# A helical minibinder against Actinomycetaceae dihydrofolate reductase

The starting design is a helical minibinder of 85 residues that finds no reliable position on its target, dihydrofolate reductase from Actinomycetaceae. All structures and effects described here are computed predictions, not measurements.

Target sequence: MAVVKMIWAQDAEGKLGSGSEMLWHVPADFRHFKQSTVGFPLIMGRKSWDALGRFAPLPQRRNIVVTRNRDFIPEGGEVAFSIEEAISLASADSELVWIAGGAHIYEQAMPFADELVVTYLDLNVSTAGPVVYAPQIDPAVWEVVKAESDADWREKSGDARWKVVVYRRR

Starting design: MEELKEKLEKLAKKLFNNPEEFYKLFDALVDKGMDEEEALKIIVEFIDKYIEEFKADGDEELDPEDAFLAFRGVVKKIKEVLKKL

A model of the two together, with the target as the first chain:
Amino acid sequence: MAVVKMIWAQDAEGKLGSGSEMLWHVPADFRHFKQSTVGFPLIMGRKSWDALGRFAPLPQRRNIVVTRNRDFIPEGGEVAFSIEEAISLASADSELVWIAGGAHIYEQAMPFADELVVTYLDLNVSTAGPVVYAPQIDPAVWEVVKAESDADWREKSGDARWKVVVYRRR
Amino acid sequence: MEELKEKLEKLAKKLFNNPEEFYKLFDALVDKGMDEEEALKIIVEFIDKYIEEFKADGDEELDPEDAFLAFRGVVKKIKEVLKKL
Repeated sequence: MAVVKMIWAQDAEGKLGSGSEMLWHVPADFRHFKQSTVGFPLIMGRKSWDALGRFAPLPQRRNIVVTRNRDFIPEGGEVAFSIEEAISLASADSELVWIAGGAHIYEQAMPFADELVVTYLDLNVSTAGPVVYAPQIDPAVWEVVKAESDADWREKSGDARWKVVVYRRR
Repeated sequence: MEELKEKLEKLAKKLFNNPEEFYKLFDALVDKGMDEEEALKIIVEFIDKYIEEFKADGDEELDPEDAFLAFRGVVKKIKEVLKKL
């Protein structure tokens, strides 16, 4: 059975993003995402796939798009109609599977996740549009893996200082 | 003006193979009242900045994922400028 990891970045209040609008520019965190996920299947929701636009699929990874739309065809990617199906498809040829969101996907995948790889951004974005939030991390269920986590902020990259905290299911 | 257009096309070819999206941003800036030469200059300057950030050497293409980040960064900055106009 594959290890299921989720990966996301959030601001100080837990904001993830707003549809296709990019709320911040933190290139070092994007490199972290790339370095973590390259070589493994990547599961994402329809909105996250759409936000990539012409840059989909992300290279060197199976891109698996979760949607309820049975007519959806992600060119260069694969479709699944539930998070369980997506994990099953990804696990067929990998011992590690990544969940890349969005918010609805993180909520659905939380019961199946073994680790959470969370980037905290040292900023508080202002937004005029709708806001989605990262899932809550229950400390009764999740513990910080100190050996794999930053104790202090890494230097500013673009808009923010940033740090990565890894959580493992107790 | 022509020098800026040529530079934009060269940079877009290296990043994205399609300068049309940047011309759409140019049109939006001008429609909001920005001088045409200034609008092109700002777009080119943002593109140059993000290319340097990803350590692309001159005529080399960024890998698709770095290009995506560079593109989204430029779009974000131009939209911030548009909001002020």

Each step edits the best design so far. Residues belong to the binder unless identified as the target's.

## Helices 3 and 4

Step 1, p.Asp57Leu/p.Pro64Ser, alters helices 3 and 4, where the old residues have no assignable partners. The predicted affinity far exceeds that of the starting design, and both edits are kept. Leu57 rests against target Pro27, Ala28 and Arg31, while Ser64 grazes target Phe55 and Pro59. Added hydrophobic packing and removal of a helix proline may both help, but their effects cannot be separated.

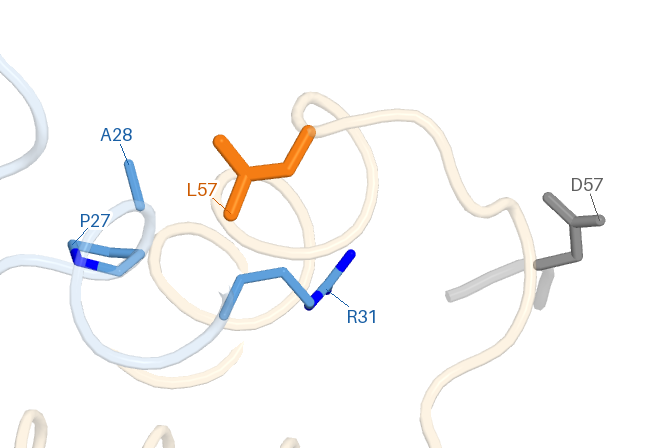
The p.Asp57Leu edit, with the old binder laid onto the new pose, the old side chain gray, the new one orange, and target Pro27, Ala28 and Arg31 blue. These views use one predicted model apiece and draw its polar contacts as dashes; the text follows the consensus of the predictions, so the two can differ.

Step 2, p.Asp59Ile/p.Leu69Phe, replaces a loop aspartate lacking stable contacts and a leucine lying on target Phe30. Given these edits, binding is expected to fall short of the best design so far. Phe69 additionally reaches target His25 and Pro27, and Ile59 finds no steady partner. Asp66 loses its salt bridge to target Arg31, though gains elsewhere leave the cause unclear.

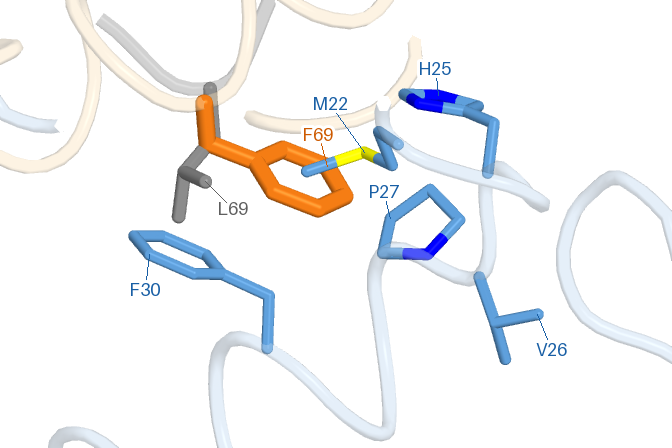
The p.Leu69Phe edit with target His25, Pro27 and Phe30.

Step 3 is p.Leu15Met/p.Phe16Tyr/p.Phe68Leu/p.Arg72Ala. The first two residues have no lasting contacts, Phe68 meets target Leu52 and Phe55, and Arg72 meets target Met22. The predicted change in binding is a decrease. Met15 and Tyr16 brush target Phe55 and Ala72 still reaches target Met22, but Leu68 loses target Leu52, suggesting that it fills this hydrophobic patch less well.

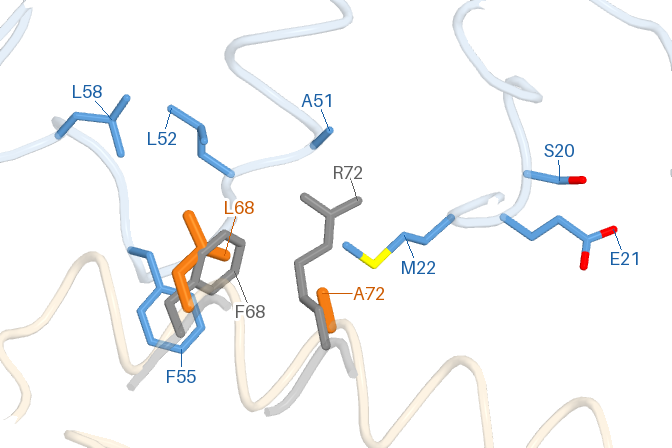
The p.Phe68Leu/p.Arg72Ala edits with target Met22, Leu52 and Phe55.

Step 4, p.Lys76His/p.Lys79Arg, changes two lysines. Lys76 lies along target Leu23 and Trp24 and pairs with target Asp159, whereas Lys79 has no steady partner. The prediction here is that binding goes down. His76 retains target Trp24 and hydrogen-bonds to the backbone of target Met22, and Arg79 pairs with target Glu21. These gains may not repay the lost salt bridge.

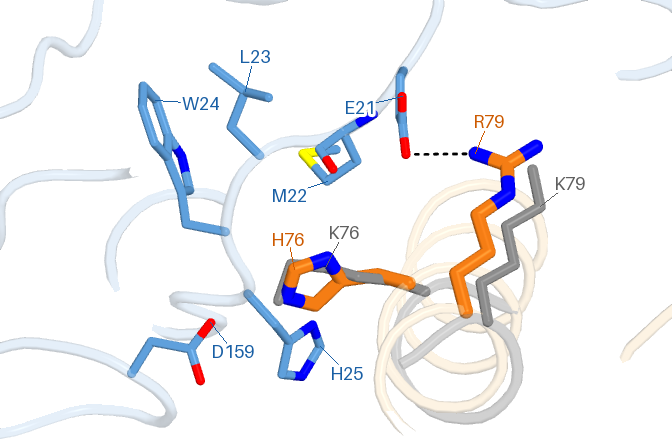
The p.Lys76His/p.Lys79Arg edits with target Glu21, Trp24 and Asp159.

Step 5, p.Ala67Ser/p.Lys76His, replaces the same bridging lysine and an alanine without stable contacts. Modelled in complex with the target, the variant seems a weaker binder. Ser67 reaches target Phe55, while His76 keeps only target Trp24. Histidine, shorter and mostly neutral, loses the bridge to target Asp159 in both variants, a plausible shared cause.

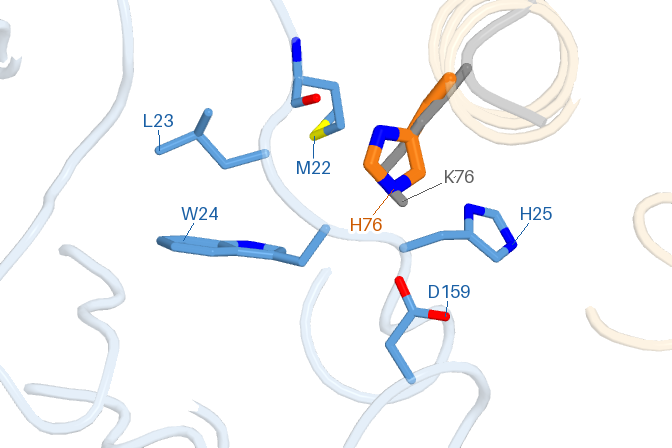
The p.Lys76His edit with target Leu23, Trp24 and Asp159.

Step 6, p.Leu57Ile/p.Asp63Met, alters the leucine on target Pro27, Ala28 and Arg31 and an aspartate paired with target Lys34. Computed affinity trails that of the best design so far by a wide margin. The binder can no longer be placed reliably. The lost charge could be responsible, as could isoleucine's branching close to the helix backbone.

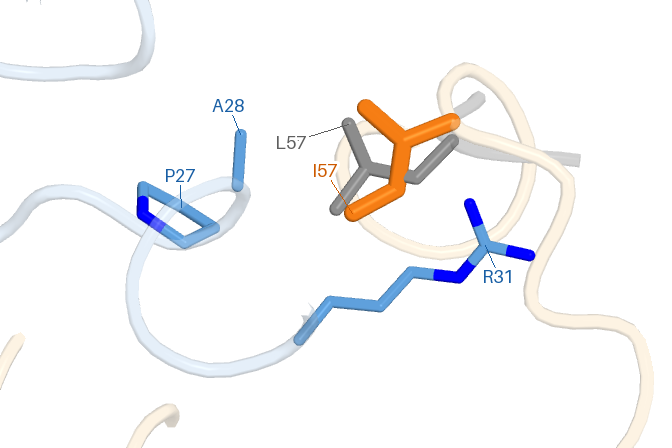
The p.Leu57Ile edit with target Pro27, Ala28 and Arg31.

Step 7, p.Glu65Asp/p.Phe68Gly/p.Arg72Lys/p.Lys76Gln, runs along helix 4. Glu65 touches target Lys34 and Leu58 and pairs with target Arg61, and the others engage target residues including Phe55, Met22 and Asp159, respectively. The variant is expected to fall far short in binding, and no dependable complex emerges. Shortening an acid while removing a ring and a positive charge probably strips away too much of the binding face.

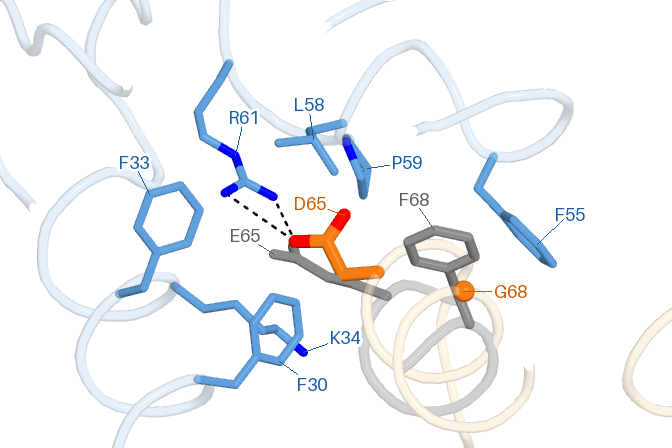
The p.Glu65Asp/p.Phe68Gly edits with target Lys34, Phe55, Leu58 and Arg61.

## Around target Arg54 and Phe55

Step 8 applies p.Asn17Thr/p.Asn18Pro/p.Asp59Ile/p.Ser64Ile to the step 1 design. Asn17 and Asp59 lack steady partners, Asn18 grazes target Arg54, and Ser64 grazes target Phe55 and Pro59. The computed change in binding is an increase, and all four edits are carried forward. Thr17 hydrogen-bonds to target Arg54, against which Pro18 also settles. Ile59 meets target Arg31, and Ile64 covers target Phe55 and Pro59. Engaging both binder loops probably helps, although no single edit can take the credit.

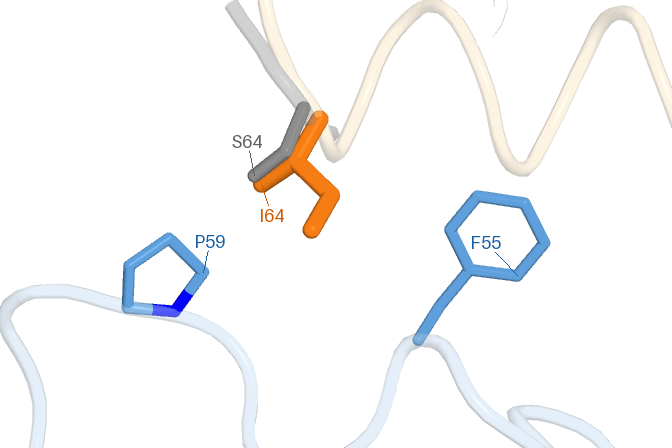
The p.Ser64Ile edit with target Phe55 and Pro59.

Step 9 is p.Thr17Tyr/p.Glu65Phe/p.Phe68Ile/p.Leu69Tyr. Thr17 and Glu65 make polar bonds to target Arg54 and Arg61, Phe68 spans target Phe30, Ala51, Leu52 and Phe55, and Leu69 touches target Met22, His25, Pro27 and Phe30. The prediction is that binding drops sharply. The new rings all find packing, but both polar bonds vanish and Ile68 retains only target Phe55. Bulk seems a poor substitute for these specific interactions.

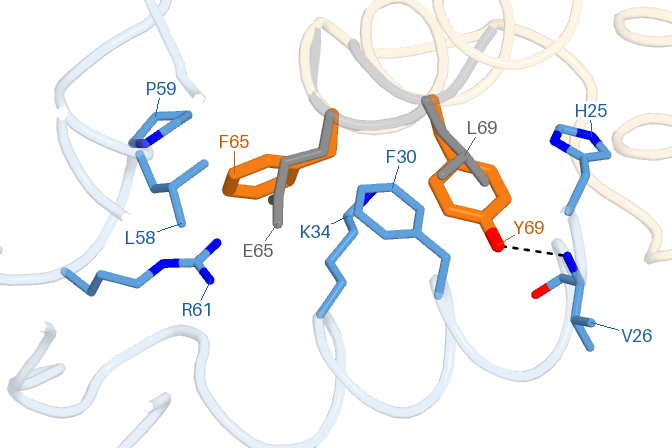
The p.Glu65Phe/p.Leu69Tyr edits with target Val26, Phe30 and Arg61.

Step 10 is p.Tyr50Leu/p.Asp63Ser/p.Ile64Phe/p.Phe71Ala. Tyr50 rests on target His25, Asp63 pairs with target Arg31 and Lys34, and Ile64 and Phe71 both touch target Phe55. The modelled variant appears a much weaker binder, with no trustworthy placement. As in step 6, the charge of Asp63 is gone, but the altered aromatic packing could matter as much.

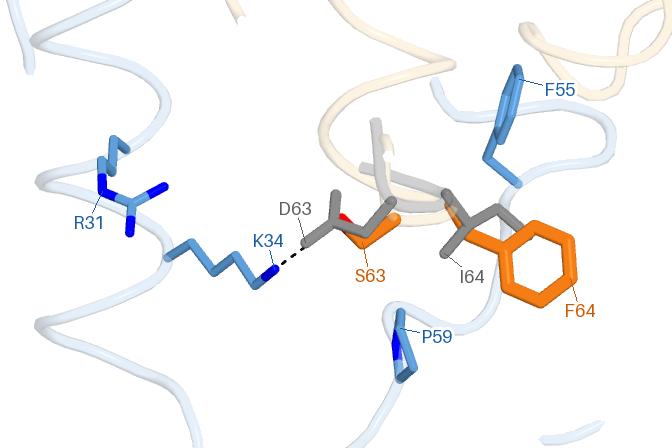
The p.Asp63Ser/p.Ile64Phe edits with target Arg31, Lys34, Phe55 and Pro59.

Step 11, p.Tyr50His/p.Ala67Leu/p.Phe71Tyr/p.Arg72Gln, changes one residue on target His25, two beside target Phe55 and one on target Met22. Predicted affinity roughly equals that of the best design so far, which is retained. His50 and Leu67 keep the old contacts, Tyr71 adds target Arg54, and Gln72 only skims target Met22 and Ala51. Gains and losses may cancel.

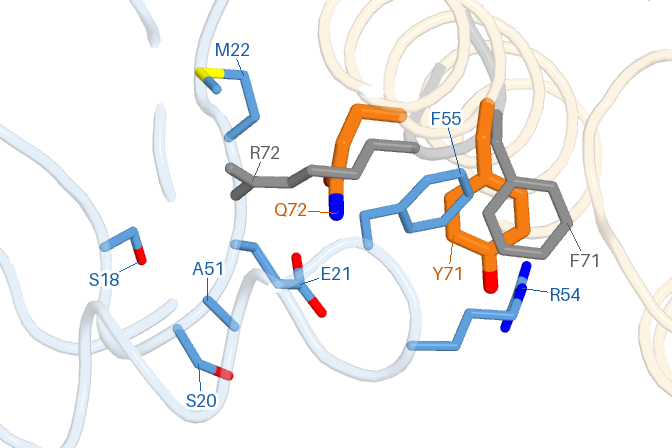
The p.Phe71Tyr/p.Arg72Gln edits with target Met22, Ala51, Arg54 and Phe55.

Step 12, p.Ile64Ser/p.Leu69Phe, replaces the isoleucine on target Phe55 and Pro59 and the leucine among target Met22, His25, Pro27 and Phe30. The variant is expected to surpass the best design so far in binding, and both edits are kept. Ser64 makes only glancing contacts, Phe69 sits on target Met22 and Phe30, and Leu57 gains a backbone hydrogen bond to target Arg31. A ring may suit the methionine and phenylalanine, but Phe69 accompanies a predicted loss in step 2, so any benefit seems to depend on context.

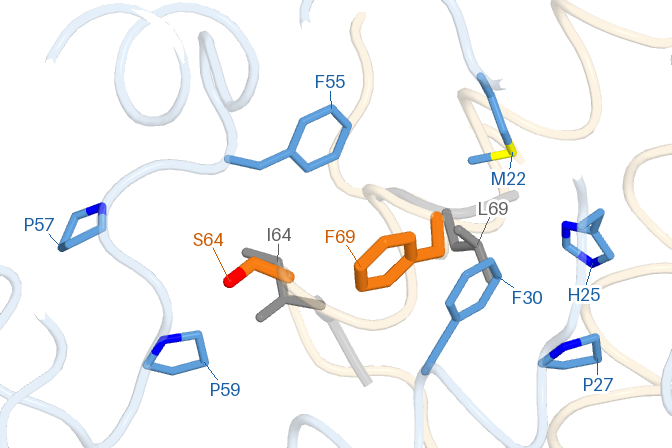
The p.Ile64Ser/p.Leu69Phe edits with target Met22, Phe30, Phe55 and Pro59.

## Along the target loop from Ser18 to His25

Step 13 is p.Arg72Met/p.Lys79Arg. Arg72 now hydrogen-bonds to the backbone of target Ser18 and Glu21 while lying on target Met22, and Lys79 grazes target Glu21. Essentially no change in binding is predicted, and the edits are not adopted. Met72 keeps only the packing, and Arg79 has no stable partner, suggesting that the hydrogen bonds are dispensable.

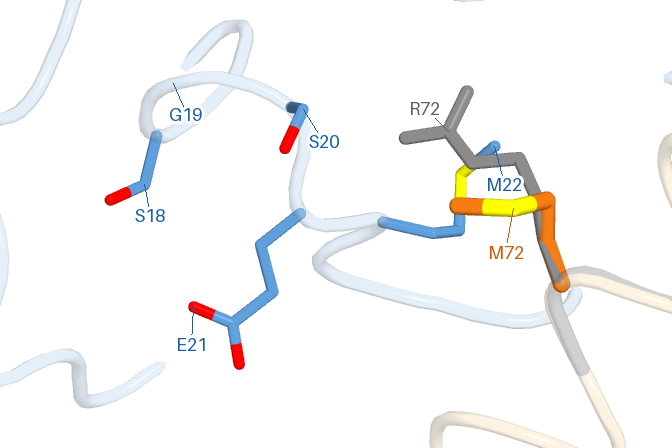
The p.Arg72Met edit with target Ser18, Glu21 and Met22.

Step 14, p.Ser64Glu/p.Arg72Met, replaces the same arginine and the serine skimming target Phe55, Pro57 and Pro59. Here predicted binding is down. Met72 again lies on target Met22, Glu64 merely brushes target Phe55, and Phe16 and Ala67 lose their packing against that ring. Since Met72 is tolerated in step 13, the likelier cause is a charge beside a nonpolar patch.

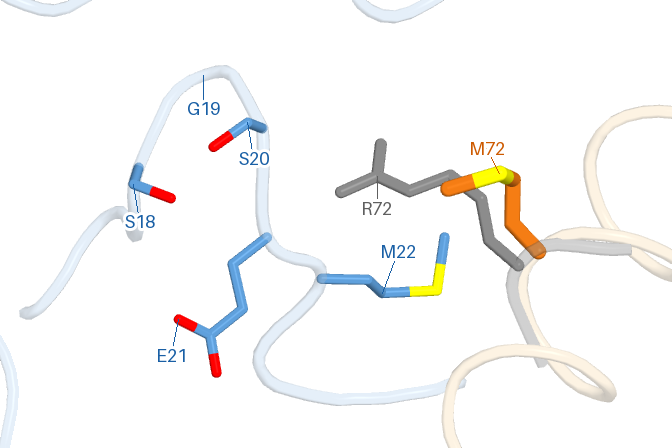
The p.Arg72Met edit with the target stretch from Ser18 to Met22.

Step 15, p.Lys10Glu/p.Lys79Arg, changes a helix 1 lysine without lasting contacts and the lysine grazing target Glu21. In the modelled complex, the variant seems no different as a binder, and it is not kept. Neither new side chain gains a partner, consistent with peripheral roles.

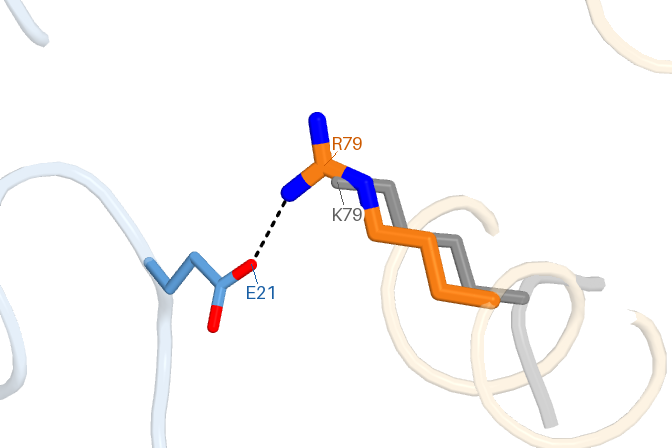
The p.Lys79Arg edit with target Glu21.

Step 16 is p.Thr17Gln/p.Arg72Asn/p.Gly73Val/p.Lys79Arg. Thr17 bonds to target Arg54, Arg72 holds the loop around target Met22, and Gly73 and Lys79 graze target His25 and Glu21. Computed affinity trails that of the best design so far. Gln17 keeps the hydrogen bond and Val73 meets target Met22 and His25, but Asn72 scarcely reaches target Met22 and Arg79 is unengaged. Phe16 also loses its backbone hydrogen bond to target Arg54. That loss or the shorter residue 72 may be responsible.

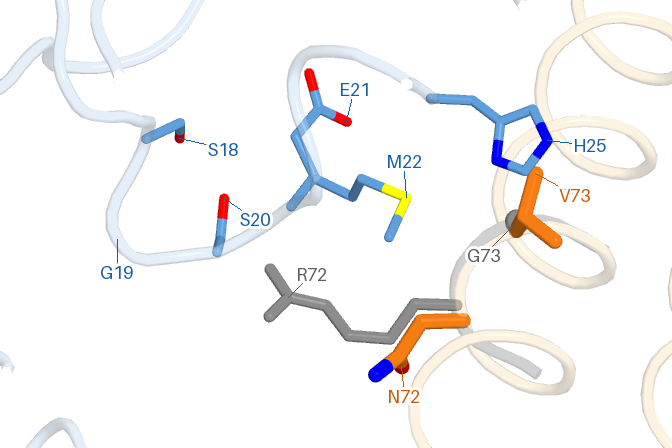
The p.Arg72Asn/p.Gly73Val edits with target Ser18, Glu21, Met22 and His25.

Step 17, p.Thr17Val/p.Glu53Asp, replaces the threonine bonded to target Arg54 and a glutamate that hydrogen-bonds to target His25 and touches target Pro27. Given these edits, binding is expected to fall short. Asp53 preserves both contacts, whereas Val17, lacking a hydroxyl, exchanges target Arg54 for target Phe55. This probably contributes, as may the backbone hydrogen bonds lost by Phe16 and Leu57.

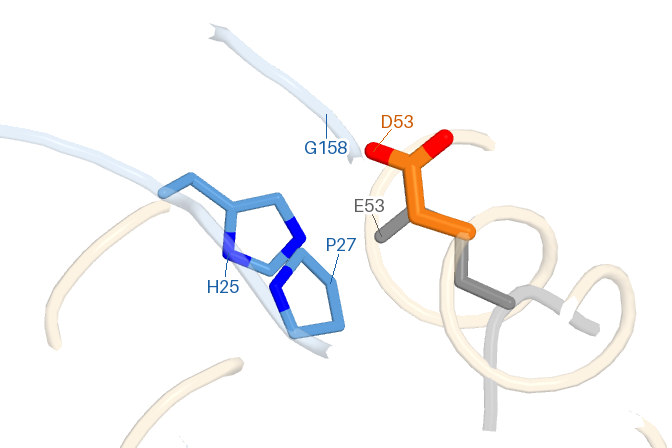
The p.Glu53Asp edit with target His25, Pro27 and Gly158.

## The whole interface

The best design overall comes from step 12 and differs from the start by p.Asn17Thr/p.Asn18Pro/p.Asp57Leu/p.Asp59Ile/p.Pro64Ser/p.Leu69Phe. Its interface is confidently modelled, and its predicted binding is far better than that of the start.

Final design: MEELKEKLEKLAKKLFTPPEEFYKLFDALVDKGMDEEEALKIIVEFIDKYIEEFKALGIEELDSEDAFFAFRGVVKKIKEVLKKL

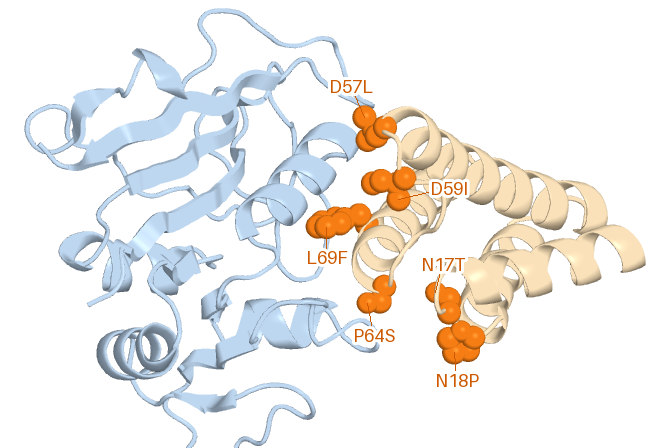
The final complex, with the target pale blue, the binder pale orange and the side chains that differ from the start as orange spheres.

The predictions favor a hydrophobic center, with leucine at 57 against target Pro27, Ala28 and Arg31, phenylalanine at 68 against target Ala51, Leu52 and Phe55, and an aromatic ring at 71 on target Phe55. In the loops, they favor Thr17 and Pro18 on target Arg54 and Ile59 on target Arg31. With those in place, they prefer a small serine at 64 combined with phenylalanine at 69, on target Met22 and Phe30.

Around this center they favor complementary charges: Asp63 and Asp66 for target Lys34, Glu65 for target Arg61, and Lys76 for target Asp159. Position 72 appears to accept a long side chain such as arginine, methionine or glutamine. They argue against smaller residues at 68 or 72, an acid at 64, valine or tyrosine at 17, and loss of charge at 63, 65 or 76, although each of these inferences rests on edits made in combination.